The starting design is a 92-residue minibinder that lays one strand alongside a strand of its target, a DUF424 family protein from a Thermoplasmata archaeon, and covers the neighbouring surface with three helices.

Target: MAAADGIVMRVHRVRAEIVVAACDAELVGRELPIGPGHATKVSPQFYGERQVSLEEFLWALEQATSANLLGPRVLRAAEEAGYVGAGGSGTLGGVPHAMIFSMSH

Starting design: MAKKNRISIYLTDEELRDLKEEVEKESPKILKEFGDSSPDAKDIIFTLGIRLLARKNYNASNPEERKRSIRNAAKEAAEIVKEELEEEKKKQ

The binder's strand pairs through Ile7 with target Phe101, while its second helix runs across target His12, Phe46 and Met99. All structures and outcomes here are computed predictions, not laboratory measurements. Each candidate makes substitutions in the binder, working from the best design so far.

## Candidate 1

Q: Leu48 touches target Glu17, and Glu83 forms a salt bridge with target Arg15. What do Leu48→Thr and Glu83→Arg do?

A: They are predicted to impair binding, and no reliable pose emerges. Arginine may repel target Arg15 and threonine may weaken the second helix, but their effects cannot be separated.

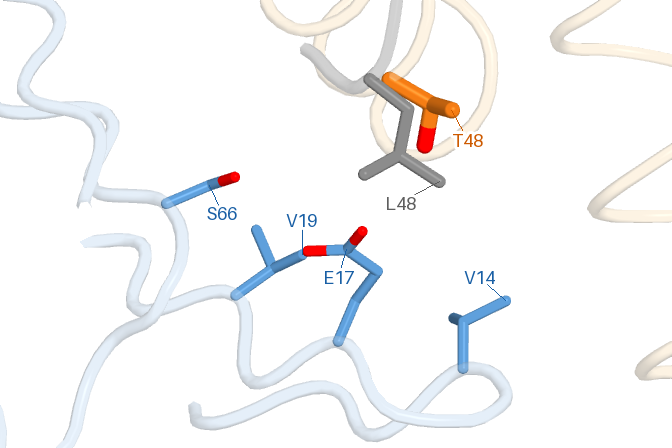
Leu48→Thr laid onto the earlier pose, with the old side chain gray, the new orange, and target Val14, Glu17 and Val19 blue. Each close-up shows one of several predicted models, with close polar atoms joined by dashes; a bond that most other predictions lack is treated as absent in the text.

## Candidate 2

Q: Arg17 contacts target Ile34 and His38, while Ile44 rests against target His12 and Phe46. How do Arg17→Gln and Ile44→Tyr fare?

A: The pair is predicted to impair binding severely, leaving the binder's placement uncertain. Tyrosine may be too bulky here, though losing Arg17 could also matter.

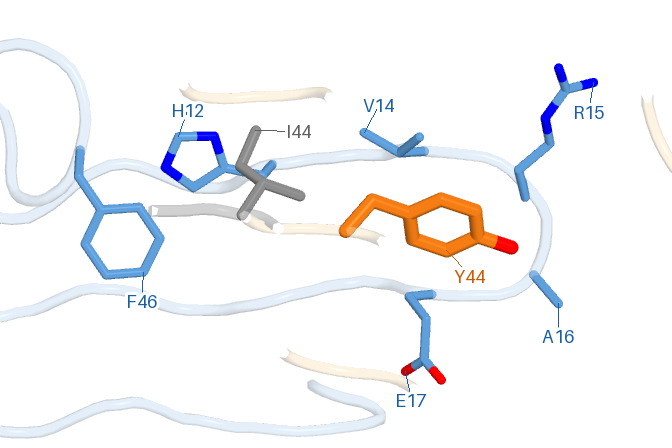
Ile44→Tyr beside target His12, Val14 and Phe46.

## Candidate 3

Q: Met1 has no steady contact, and Ile44 meets target His12 and Phe46. What about Met1→Trp with Ile44→Phe?

A: A severe impairment is predicted, again without a dependable pose. Both aromatic replacements of Ile44 fare badly, suggesting crowding, although neither is tested alone.

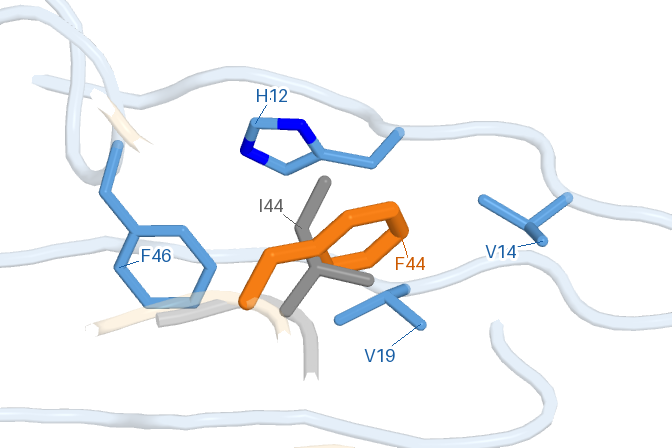
Ile44→Phe among target His12, Val14, Val19 and Phe46.

## Candidate 4

Q: Ile9, on the strand, leans against target Phe101. What follows from Ile9→Tyr?

A: It is predicted to improve binding and is kept. Tyr9 still touches target Phe101 and adds a backbone hydrogen bond with target Met99. The ring probably seats the strand so that its pairing extends further.

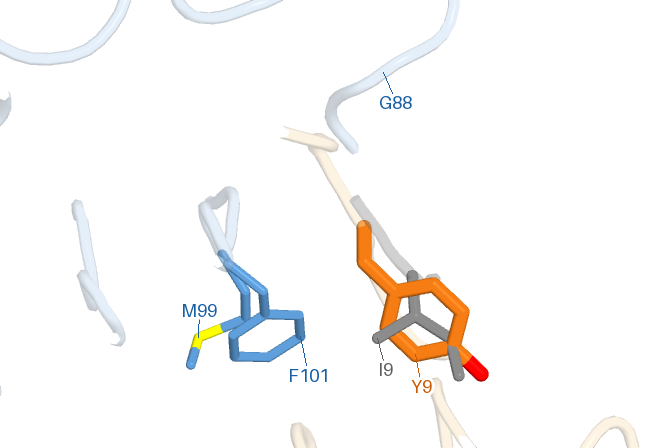
Ile9→Tyr with target Gly88, Met99 and Phe101.

## Candidate 5

Q: Arg6 hydrogen-bonds to the backbone of target Glu62 and touches target Ile100, while Asp43 meets target Phe46. What do Arg6→Glu and Asp43→Ser bring?

A: Together they are predicted to impair binding greatly, and no convincing pose remains. Glu6 may repel target Glu62, and the smaller serine may lose packing.

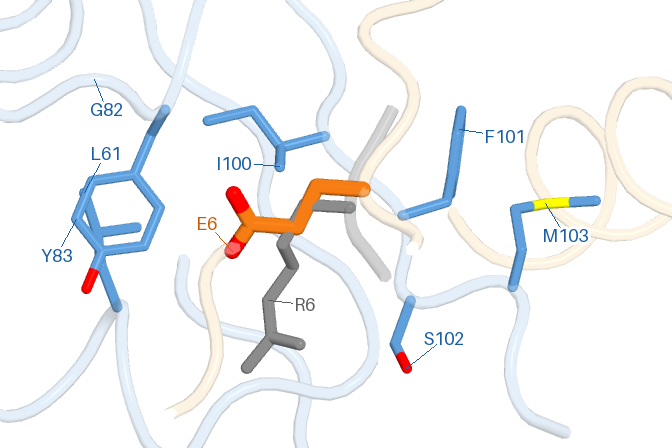
Arg6→Glu near target Tyr83, Ile100 and Phe101.

## Candidate 6

Q: The strand's Ser8 lies against target Val84 and Gly88. How does Ser8→Glu compare?

A: Predicted binding is essentially unchanged, so serine stays. Glu8 touches target Val84 and hydrogen-bonds to the backbone of target Gly85. Binder Met1 gains backbone bonds to target Leu61 and Glu62 as Arg6 loses its bond to the latter, perhaps an even trade.

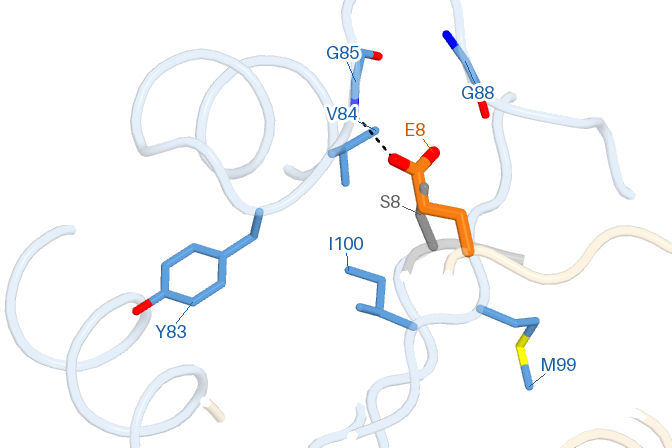
Ser8→Glu beside target Val84, Gly85 and Gly88.

## Candidate 7

Q: Leu16, in the first helix, touches target Leu92. Arg51, in the second, engages target Glu17, Thr65, Ser66 and Phe101. What comes of Leu16→Gln and Arg51→Lys?

A: The two are predicted to improve binding, and both carry forward. Those contacts persist, while Gln16 adds a hydrogen bond to the target backbone at Thr91, and Lys51 one at Ser102. Either may help by satisfying an exposed backbone group.

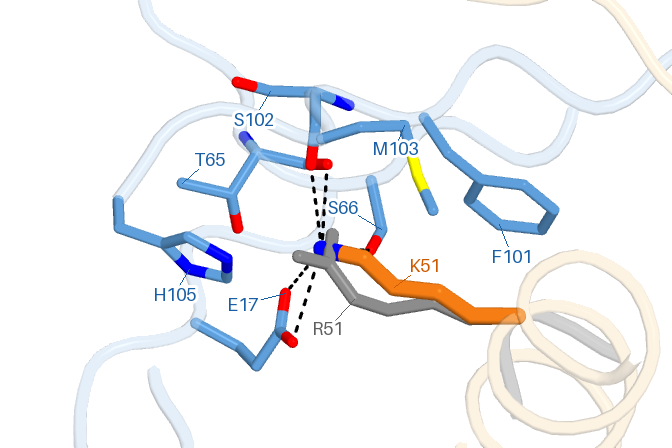
Arg51→Lys among target Glu17, Thr65, Ser66 and Ser102.

## Candidate 8

Q: Ser8 now hydrogen-bonds to the backbone of target Gly85, besides touching target Val84 and Gly88. What does Ser8→Glu do here?

A: The prediction is again level, and serine remains. Glu8 holds target Val84 and Gly85. Binder Met1 gains its backbone bonds, possibly offset by Arg6 losing its hydrogen bond and salt bridge to target Glu62.

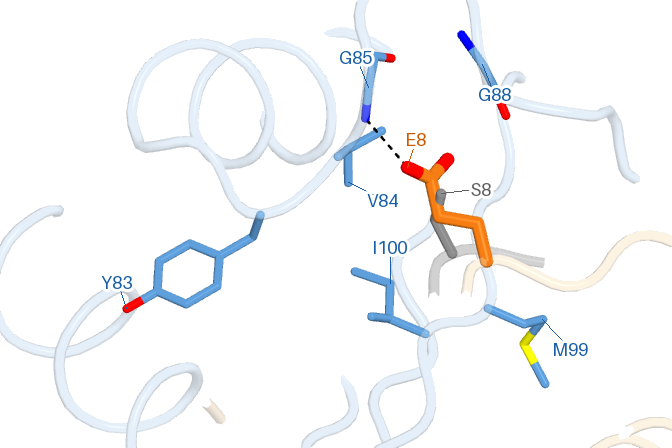
Ser8→Glu with target Tyr83, Val84 and Gly85.

## Candidate 9

Q: Pro39, early in the second helix, touches target Gln45. What is the effect of Pro39→Ser?

A: Serine is predicted to improve binding and is adopted. It touches the same glutamine, while binder Lys20 regains target Ile34 and Gln16 leaves target Leu92. These small shifts do not clearly explain the gain.

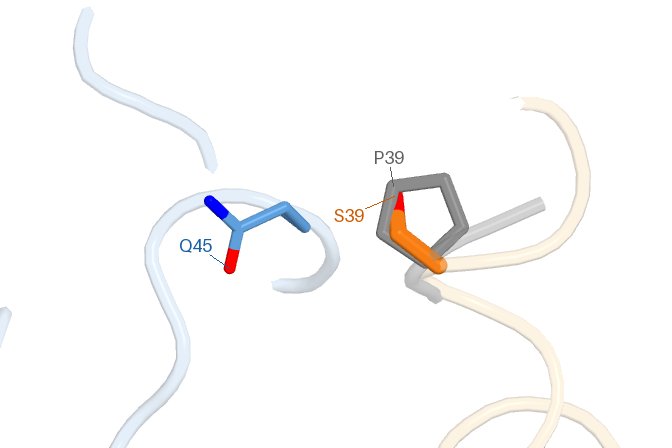
Pro39→Ser next to target Gln45.

## Candidate 10

Q: Ile7 pairs its backbone with target Phe101 and rests on target Met103. Does Ile7→Val matter?

A: Little change in binding is predicted, so isoleucine stays. Valine preserves both contacts, probably because it is also branched and suits a strand.

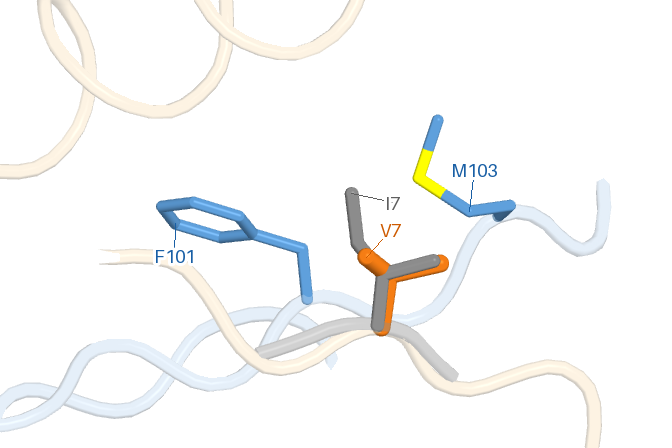
Ile7→Val beside target Phe101 and Met103.

## Candidate 11

Q: Asp40, in the second helix, hydrogen-bonds to target His12 and touches target Gln45. How does Asp40→Ile fare?

A: This substitution is predicted to impair binding. Ile40 keeps target Gln45 but loses His12. A hydrocarbon side chain cannot hydrogen-bond to histidine, which likely explains the cost.

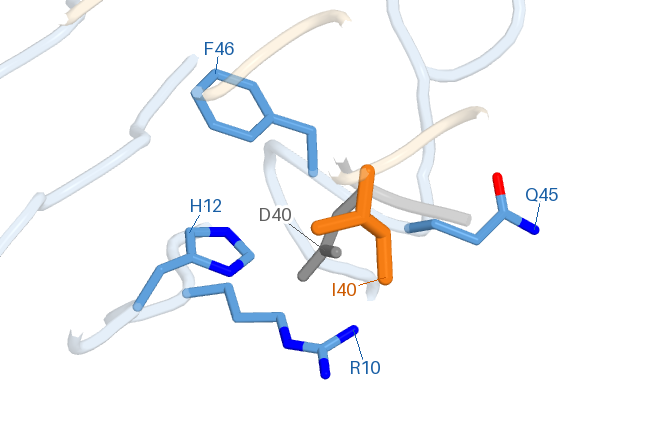
Asp40→Ile near target Arg10, His12 and Gln45.

## Candidate 12

Q: Ser8 contacts target Val84 and Gly88, and Arg17 lies against target Ile34, bonding to its backbone. What happens with Ser8→Glu and Arg17→Leu?

A: The combination is predicted to improve binding and becomes the best design so far. Leu17 nestles against target Ile34 and His38, Glu8 bonds to target Gly85, and binder Met1 again replaces Arg6 at target Glu62. Since Glu8 alone is neutral in earlier designs, leucine's hydrophobic fit is a plausible cause, but it is never tested separately.

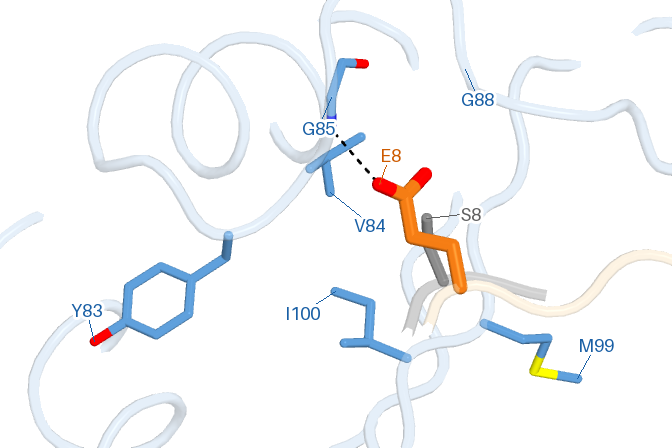
Ser8→Glu alongside target Val84, Gly85 and Gly88.

## Candidate 13

Q: Thr47, midway along the second helix, hydrogen-bonds to target Asn68. What does Thr47→His do?

A: Histidine is predicted to impair binding sharply. It keeps that bond and also reaches target Val19, Ser66, Ala67, Met99 and Phe101, but binder Met1 and Tyr10 lose contacts. The ring may wedge into a space too small for it, so more contacts need not mean a better fit.

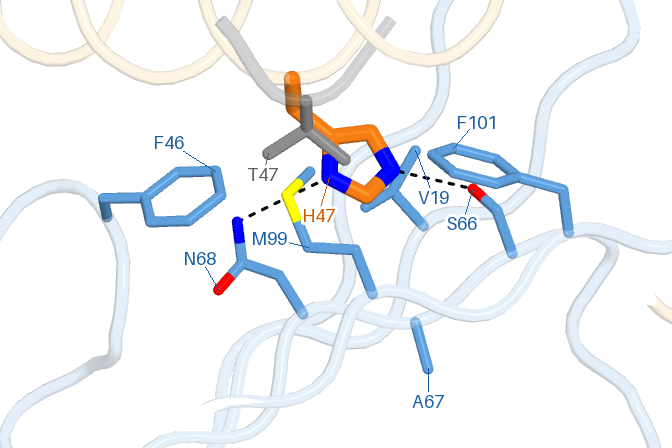
Thr47→His among target Val19, Ser66, Asn68 and Met99.

## Candidate 14

Q: Ile7 still meets target Phe101 and Met103. With Glu8 now next door in the binder, how does Ile7→Val compare?

A: Binding is predicted to stay about the same, and isoleucine is retained. Both contacts survive, suggesting that its extra carbon contributes little.

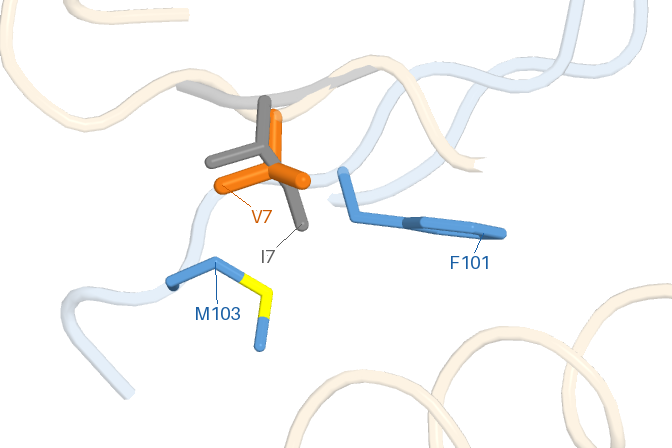
Ile7→Val with target Phe101 and Met103.

## Candidate 15

Q: Arg55, late in the second helix, touches target Met103 and His105, bonding to the latter's backbone. What about Arg55→Lys?

A: No appreciable change is predicted, so arginine stays. Lysine keeps only target Met103, which suggests that the histidine, at the target's very end, offers little anchorage.

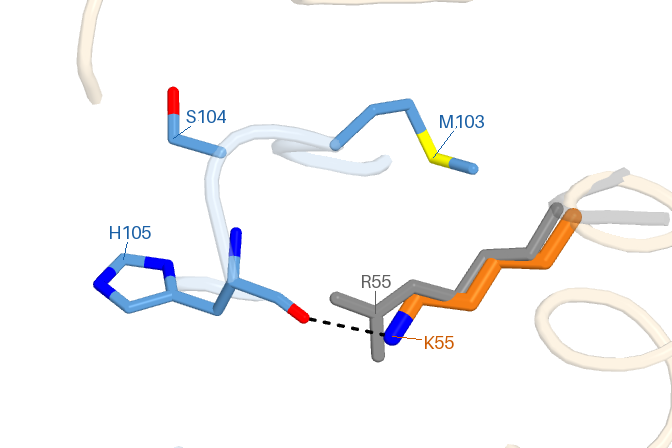
Arg55→Lys near target Met103, Ser104 and His105.

## Candidate 16

Q: Neither Thr12, in a loop, nor Arg66, in the third helix, steadily touches the target. What follows from Thr12→Ser and Arg66→Leu?

A: They are predicted to impair binding. Neither new residue makes steady contact, though binder Tyr10 loses target Ala98, Lys51 loses target Ser66, and Asp40 gains a salt bridge with target Arg10. The cause is unclear and may lie in the binder's own fold.

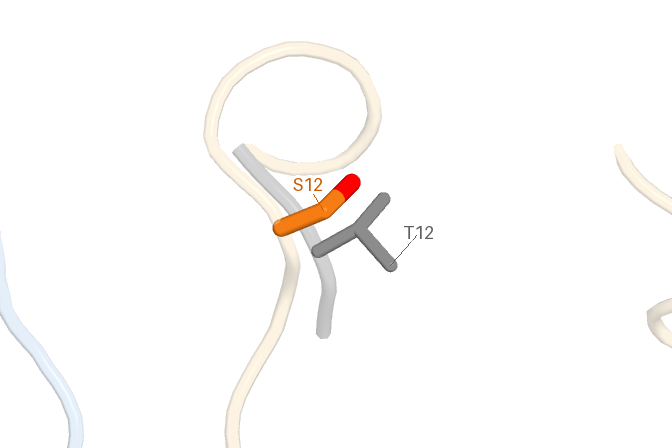
Thr12→Ser, with no target residue near enough to draw.

## Candidate 17

Q: Tyr10, just beyond the strand, covers target Gly88, Ser89, Gly90 and Ala98. What is the effect of Tyr10→Asp?

A: Aspartate is predicted to impair binding. It makes no lasting contact, and binder Gln16 and Lys51 lose hydrogen bonds. This glycine-rich patch probably suits a broad ring better than a short, charged side chain.

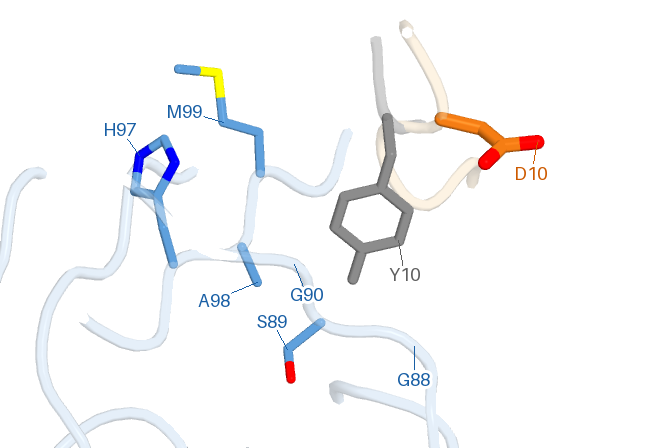
Tyr10→Asp beside target Gly88, Ser89, Gly90 and Ala98.

## Candidate 18

Q: Ile50 touches target Met99 and Phe101. Glu84, in the third helix, touches target Val14 and Arg15, bonding to the latter's backbone. How do Ile50→Leu and Glu84→Lys fare?

A: Impaired binding is predicted. Leu50 keeps both partners, whereas Lys84 retains only target Val14. Repulsion from target Arg15 is plausible, although leucine's different shape may contribute.

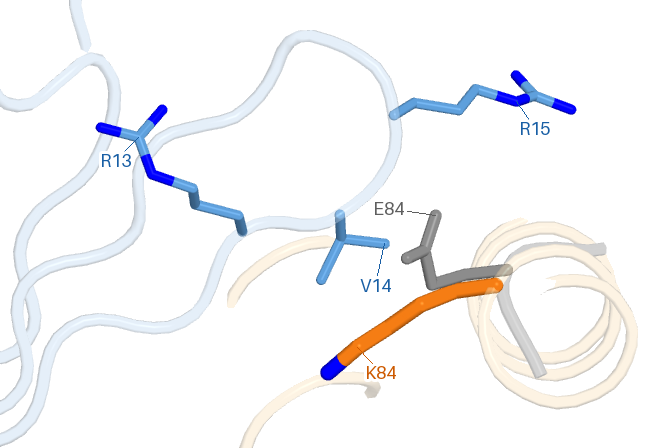
Glu84→Lys near target Arg13, Val14 and Arg15.

## What the target favors

The best design overall is candidate 12, which is predicted to improve binding greatly over the start. It carries Ser8→Glu, Ile9→Tyr, Leu16→Gln, Arg17→Leu, Pro39→Ser and Arg51→Lys.

Final design: MAKKNRIEYYLTDEEQLDLKEEVEKESPKILKEFGDSSSDAKDIIFTLGIKLLARKNYNASNPEERKRSIRNAAKEAAEIVKEELEEEKKKQ

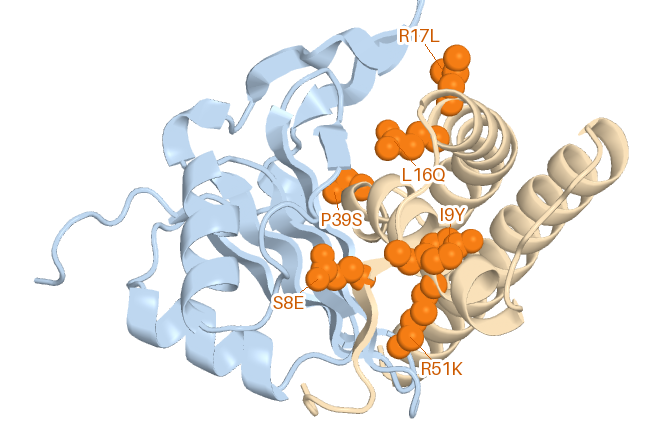
The final complex, with the target pale blue, the binder pale orange and the substituted side chains as orange spheres.

The predictions favor a binder strand paired with target Met99 and Phe101, with isoleucine or valine at position 7 and tyrosines at 9 and 10. Along the second helix they favor Ser39, a hydrogen-bonding Asp40 facing target His12, a compact Thr47 at target Asn68, and probably a modest aliphatic residue at 44. Polar Gln16, hydrophobic Leu17 and a positive Lys51 opposite target Glu17 also appear suitable, though each arrives with another substitution.

They disfavor a bulky ring at binder position 47, a hydrophobic replacement for Asp40, and trading Tyr10 for a small acid. Less certainly, paired substitutions warn against aromatics at 44, negative charge at 6, and positive charge at 83 or 84, facing target Arg15.